Q: The target is a cyclophilin-like domain-containing protein from Ructibacterium gallinarum, and the binder is a 69-residue minibinder. Where do they meet, given these sequences?

Target: MKETNDSDNIVKITVNGHTFTAVLYDNDTAKAFKAMLPMTITMNELNRNEKYYYFDSSFPTDSTRPGTMKEGDLMLYGSSCLVLFYETFQSSYNYTKIGYIDDTAGLKNALGSGNVTVTYE

Starting binder: MNIFDEMMRELKKIRDPEILKAAAELFLKFLKKVLASIDKDSPEYREFRQELFEFQRMAEQLANERAAQ

The two are predicted to dock like this:
């Protein structure tokens, strides 16, 4: 049974003065993530395709292998690593889905090439 | 130069993407055993875990680049 409440499944992502909207999946991991908001964190750059952040605590997981990571994907690696992808590429690793940014226009430029402070709310 | 940098340097010498993937998997298996030996509540654990994640992602990107050539 599916319930639609867009405000419950929406996260605002603010970075360098730009705002993006992420849509959360209907799963326990996304709910646990939403419960931690609002938060402002400094995310680490990797591979010119992702920003990541390790939490001190663990989330529920349901790891799958997407095959293709897409710009705007918001994922959990392992049980504690939040990953925001800003390029589309192939990956053989497992992630738990959290959400995705619907409109990624300007996302890569807003995130920039280094570590970056991101607000989730 | 730490062990992650040394292992990455060795992987970069491998041209065959399937051999590279196999070597990376072996390195990862060893590194995960090292991580499991570190007190999970320590800063050393958190630092090693972060380096391990970065190594894993960099090794995958390297293998993908080799396969595309």
């Amino acid at each position: 049974m599916k319930e639609t409440n867009d405000s419950d499944n929406i996260v605002k992502i603010t970075v360098n003065g730009h705002t993006f909207t992420a849509v959360l999946y209907d799963n326990d991991t996304a709910k646990a993530f939403k419960a931690m908001l609002p938060m402002t964190i400094t995310m680490n750059e990797l591979n010119r395709n992702e920003k990541y952040y390790y939490f001190d605590s663990s989330f529920p997981t349901d790891s799958t292998r997407p095959g293709t990571m897409k710009e705007g994907d918001l994922m959990l690696y392992g049980s504690s690593c939040l990953v925001l992808f800003y390029e589309t590429f192939q990956s053989s690793y497992n992630y738990t889905k959290i959400g995705y940014i619907d409109d990624t226009a300007g996302l890569k430029n807003a995130l920039g090439s280094g570590n970056v402070t991101v607000t989730y709310e | 130069m730490n062990i992650f940098d040394e292992m990455m340097r060795e992987l970069k010498k491998i041209r065959d993407p399937e051999i590279l993937k196999a070597a990376a998997e072996l390195f990862l298996k060893f590194l995960k055993k090292v991580l499991a030996s570190i007190d999970k509540d320590s800063p050393e654990y958190r630092e090693f875990r972060q380096e391990l994640f970065e190594f894993q992602r960099m090794a995958e990107q390297l293998a993908n680049e080799r396969a595309a050539q």

A: The binder's third helix lies across a tyrosine-rich site. The target's strands contribute L46, E50, Y52, Y54, Y77, C81 and V83, and its loops add N47 and the stretch from F89 to Y95. All structures and binding outcomes here are computed by a prediction model, not measured.

Q: What does the mutation E60K do to the starting binder?

A: It is predicted to bind far worse, with no reliable placement on the target. The binder's E60 hydrogen-bonds to target S91 and S92, including the S92 backbone, and rests against Y93. Lysine cannot accept hydrogen bonds, so it probably cannot hold this loop.

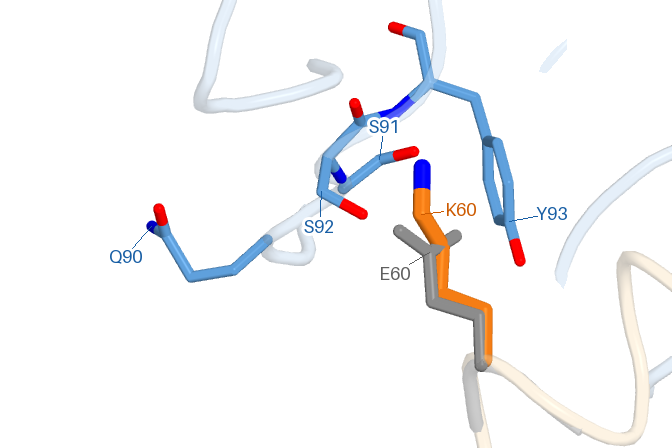
E60K laid onto the earlier pose near target S91, S92 and Y93, with the old side chain gray, the new one orange and target residues blue. Dashes in these pictures mark polar contacts in a single prediction; some don't hold up in repeat predictions, and the text doesn't count them.

Q: And R49K, which keeps the charge?

A: This mutant falls far behind in the prediction, and its pose is uncertain. The binder's R49 lies against target Y54. Arginine's flat guanidinium group suits an aromatic ring, and lysine may be a poor substitute for that shape.

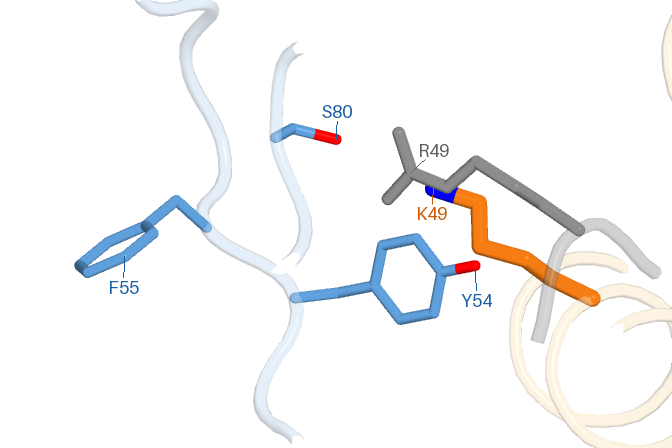
R49K beside target Y54, F55 and S80.

Q: How does E54V fare?

A: It comes out ahead in the prediction and becomes the current lead. The binder's E54 touches target L46 and Y52 and hydrogen-bonds to Y52, while valine keeps only the nonpolar contact with Y52. Binder R57 also loses some contact with target E50. These losses don't explain the gain, though removing a charge from a hydrophobic patch may help.

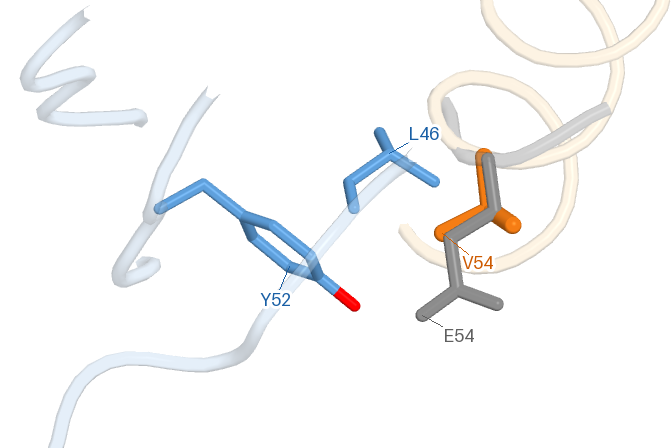
E54V beside target L46 and Y52.

Q: What happens with F53A?

A: Predicted binding is far worse, and no dependable pose emerges. The binder's F53 sits among target L46, Y52, Y54, Y77 and C81. A methyl group would leave most of that hydrophobic pocket empty.

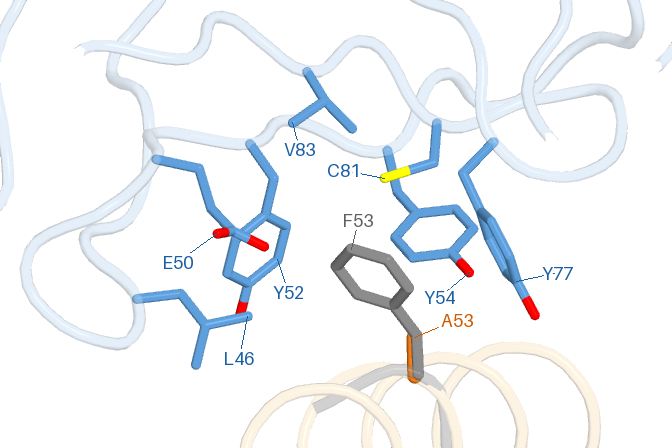
F53A laid onto the earlier pose among target L46, Y52, Y54, Y77 and C81.

Q: What about M58W+E60D?

A: The pair lands far behind the current lead in the prediction, without a settled pose. Binder M58 only grazes target L46 and N47, where tryptophan adds considerable bulk. Aspartate keeps E60's charge but may be too short to reach target S91 and S92. Either change could be responsible.

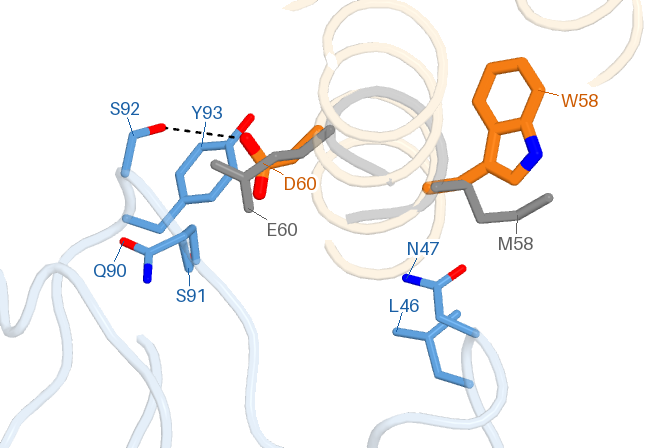
M58W+E60D with target L46, N47, S91, S92 and Y93.

Q: And F53L+E60W?

A: It is predicted to bind far worse and cannot be placed with confidence. Leucine offers the target's pocket less surface than the F53 ring, and tryptophan removes the carboxylate that binds the target's serines. Their effects cannot be separated here.

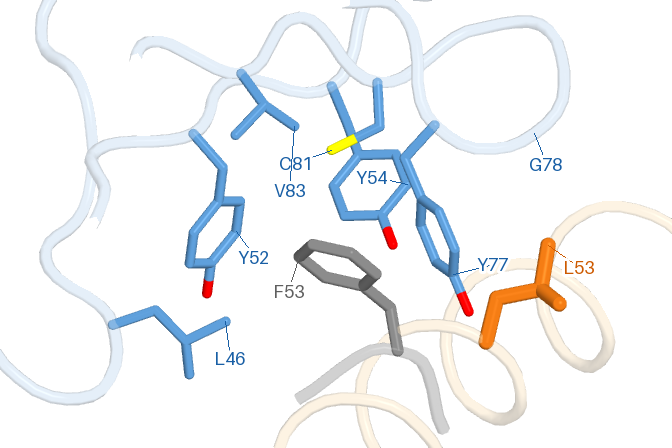
F53L among target L46, Y52, Y54, Y77, C81 and V83.

Q: How does D39K+Q50E compare?

A: This mutant is predicted to bind better, so both mutations join E54V in the current lead. Binder position 39 is in a loop and has no lasting target contact with either residue. At binder position 50, glutamate keeps glutamine's hydrogen bond to target Y52 and its contact with Y52 and Y54. A charged acceptor might strengthen that bond, but the unchanged contacts single out neither mutation.

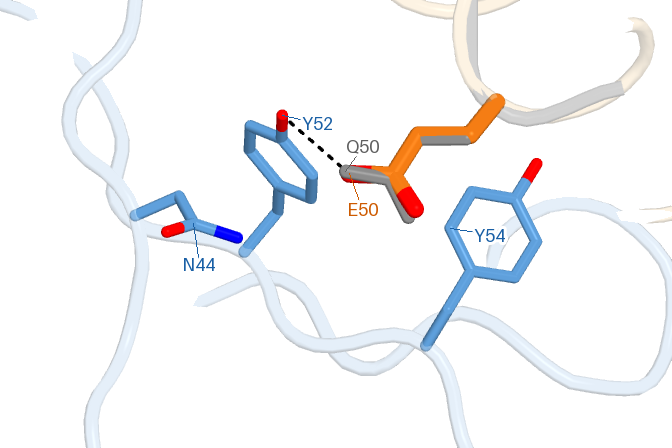
Q50E beside target N44, Y52 and Y54.

Q: What comes of E50D+F53I?

A: It trails far behind in the prediction, with no trustworthy pose. Shortening the binder's E50 could pull its carboxylate away from target Y52, while isoleucine puts a branched chain where the pocket held a flat ring. This pair alone cannot show which matters more.

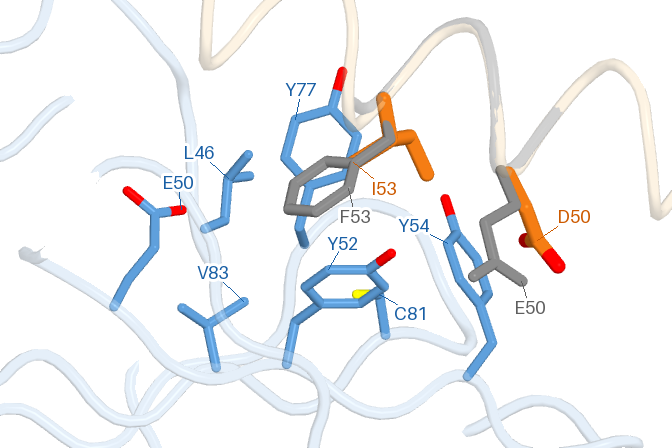
E50D+F53I laid onto the earlier pose near target L46, Y52, Y54 and Y77.

Q: What does R49Y do?

A: The mutant is predicted to bind far worse. Tyrosine still lies against target Y54, as arginine does, but the neighboring binder E50 loses its contact with target Y52, hydrogen bond included. Since lysine also fares badly, arginine's combination of reach, flatness and charge seems to matter.

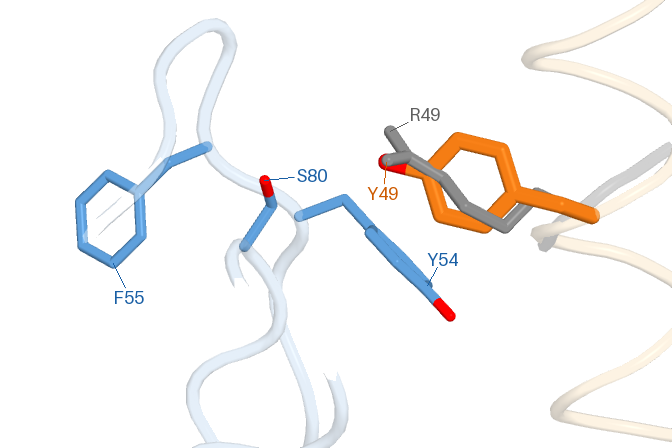
R49Y beside target Y54, F55 and S80.

Q: And F53I by itself?

A: It comes out far behind in the prediction, with its placement unresolved. This mutation is therefore enough to account for the E50D+F53I result, leaving aspartate's effect unknown. Hydrophobicity alone seems insufficient for the pocket between target L46 and Y77, which probably needs the size and shape of the ring.

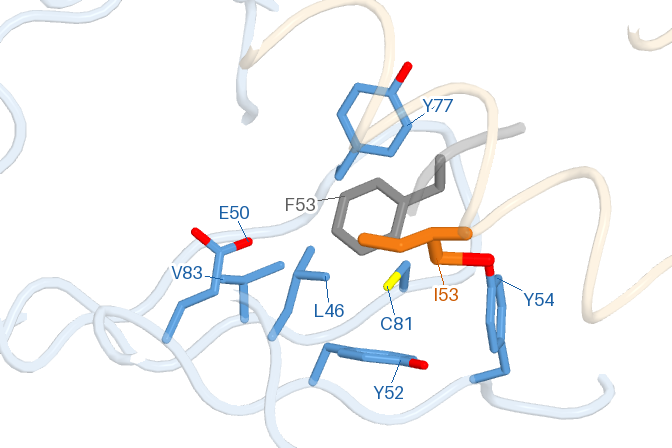
F53I among target L46, Y52, Y54, Y77, C81 and V83.

Q: How about E50A+E60K?

A: This too is predicted to bind far worse, and the pose is unreliable. Alanine cannot make the binder's hydrogen bond to target Y52, and lysine removes the acceptor facing target S91 and S92. E60K alone has the same outcome in the starting design, so little can be learned about alanine.

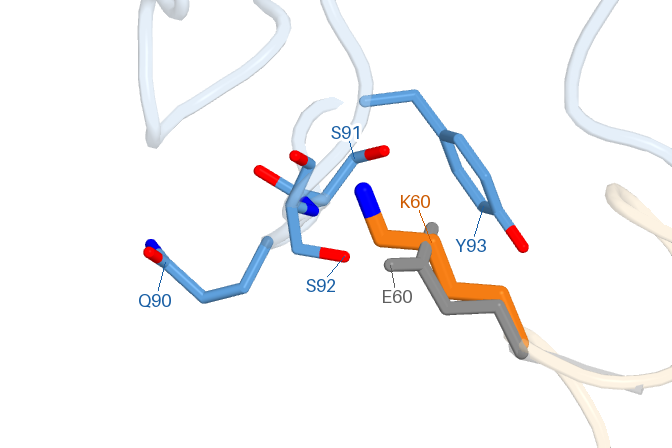
E60K laid onto the earlier pose near target Q90, S91, S92 and Y93.

Q: What is the effect of R57T?

A: The prediction puts it far behind, with no convincing pose. The binder's R57 touches target L46 and F89, forms a salt bridge with target E50 and has a backbone hydrogen bond with N47. Threonine probably cannot span that distance, and its branched shape is less suited to a helix.

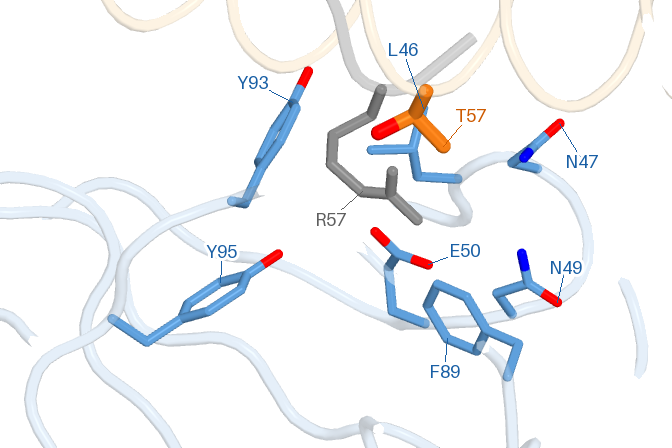
R57T near target L46, N47, E50 and F89.

Q: And N64R?

A: It moves ahead in the prediction and is carried into the current lead. Arginine retains asparagine's hydrogen bond to the backbone of target Q90 and also lies against F89. Meanwhile, binder R57 gives up F89 and its salt bridge with target E50, instead meeting Y77 and Y93 and hydrogen-bonding to Y95. The gain may come from the two arginines covering more aromatic surface between them.

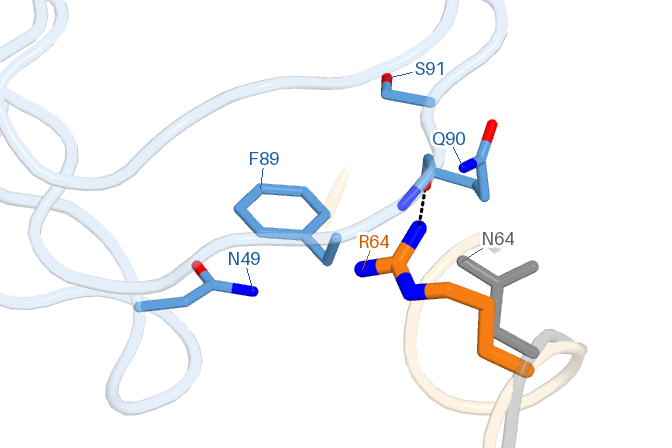
N64R beside target F89, Q90 and S91.

Q: Where does E50L+R64N stand?

A: Far behind in the prediction, and without a credible pose. Binder position 64 reverts to asparagine, giving up the side chain that reaches target F89. The previous lead docks with that asparagine, however, so the lost pose points to leucine, which cannot hydrogen-bond to target Y52.

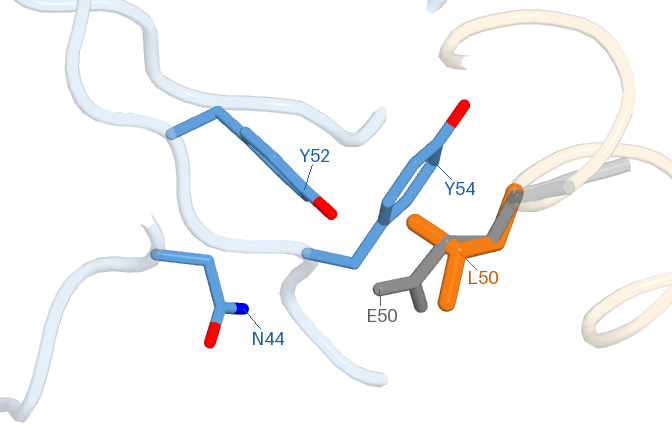
E50L beside target N44, Y52 and Y54.

Q: What about R64Q?

A: It is predicted to bind worse. Glutamine preserves the hydrogen bond to the backbone of target Q90 but loses F89. Binder R57 returns to target E50 and F89, leaving Y77, Y93 and Y95. Both amides at position 64 give this arrangement, which suggests that R64 steers R57 toward the tyrosines.

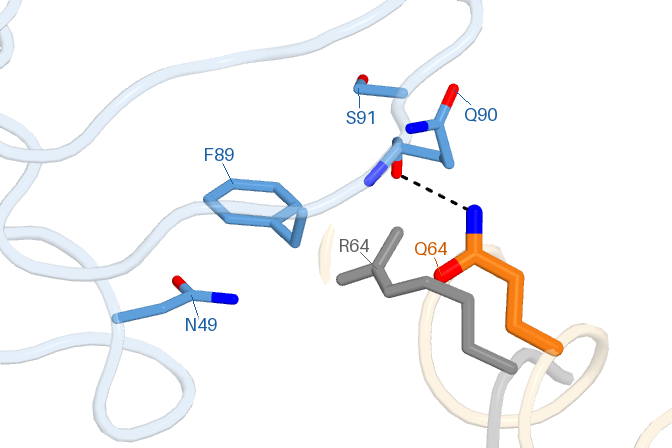
R64Q beside target F89, Q90 and S91.

Q: How does Q56H do?

A: Its predicted binding is far worse. The binder's Q56 hydrogen-bonds to target Y77 and rests against Y93. Histidine stays against Y93 but moves the hydrogen bond to that residue. Binder R57 also shifts back to target E50 and F89, losing Y77 and Y95. The flexible amide seems better suited to reaching Y77 and accommodating R57.

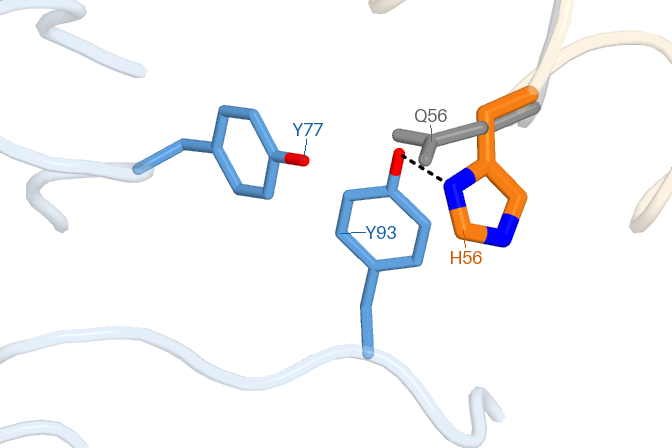
Q56H beside target Y77 and Y93.

Q: And L28E+M58K?

A: The pair comes out ahead in the prediction and becomes part of the current lead. In the binder's second helix, L28 only brushes target Y93, whereas glutamate lies against it and forms a hydrogen bond. At position 58, lysine makes firmer contact with target L46 than methionine does, presumably through its hydrocarbon stem. Either or both could supply the gain.

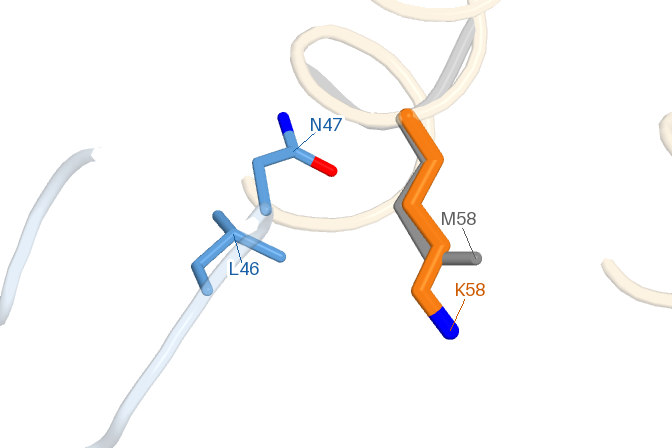
M58K beside target L46 and N47.

Q: What happens with R57S+Q61S?

A: It is predicted to bind far worse. Serine at binder position 57 keeps target L46 and the backbone hydrogen bond with N47, but loses Y77, Y93 and Y95. Serine at 61 still touches target N47 but loses glutamine's hydrogen bond to N49. Binder Q56 gains a backbone hydrogen bond with target Y93, while binder E28 loses its bond to Y93 and F53 loses contact with target V83. The short side chains appear to loosen the wider interface, though neither is isolated here.

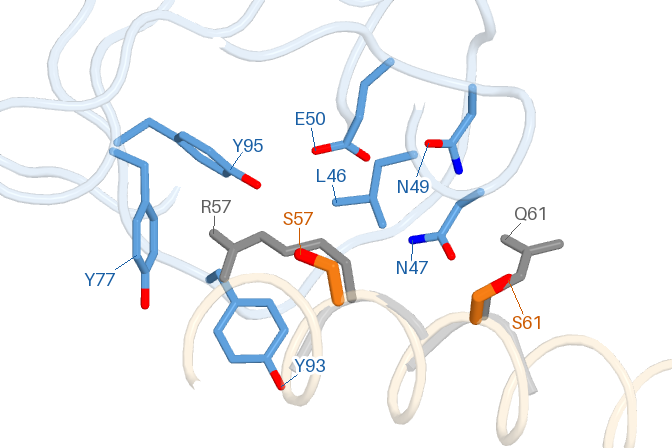
R57S+Q61S with target L46, N47, N49, Y77, Y93 and Y95.

Q: Which design is best overall?

A: The one carrying L28E+D39K+Q50E+E54V+M58K+N64R. It is predicted to bind far better than the start, with a confidently modelled interface.

Final binder: MNIFDEMMRELKKIRDPEILKAAAELFEKFLKKVLASIKKDSPEYREFREELFVFQRKAEQLARERAAQ

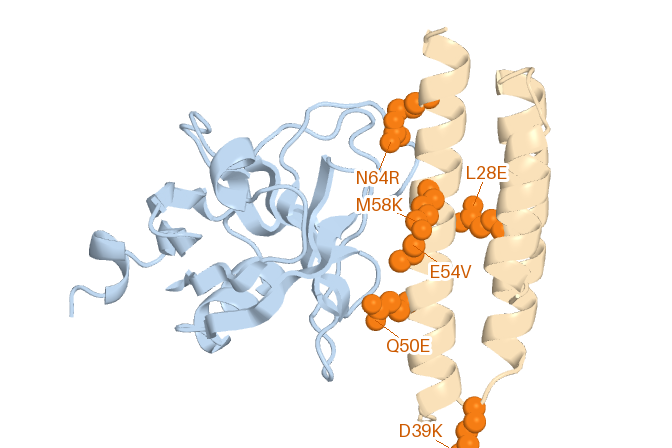
The final complex, with the target pale blue, the binder pale orange and side chains that differ from the start as orange spheres.

Q: What does this target want from a binder?

A: The predictions favor a helix with phenylalanine at position 53, filling the pocket formed by target L46, Y52, Y54, Y77, C81 and V83. Around it, they favor hydrogen-bond acceptors with enough reach: binder E50 for target Y52, Q56 for Y77, and E60 for S91 and S92. They also favor arginines against aromatic rings, with binder R49 at target Y54, R57 among Y77, Y93 and Y95, and R64 at F89. A small nonpolar residue suits binder position 54. Binder E28, K58 and Q61 make useful-looking contacts, although their separate contributions are unknown, as is that of K39.

The changes to avoid are a smaller aliphatic residue at binder position 53, lysine at 60, a short side chain at 57 and probably leucine at 50. Even substitutions that keep the charge or polarity, such as R49K and Q56H, are predicted to bind far worse, so shape and reach appear to matter alongside chemical class.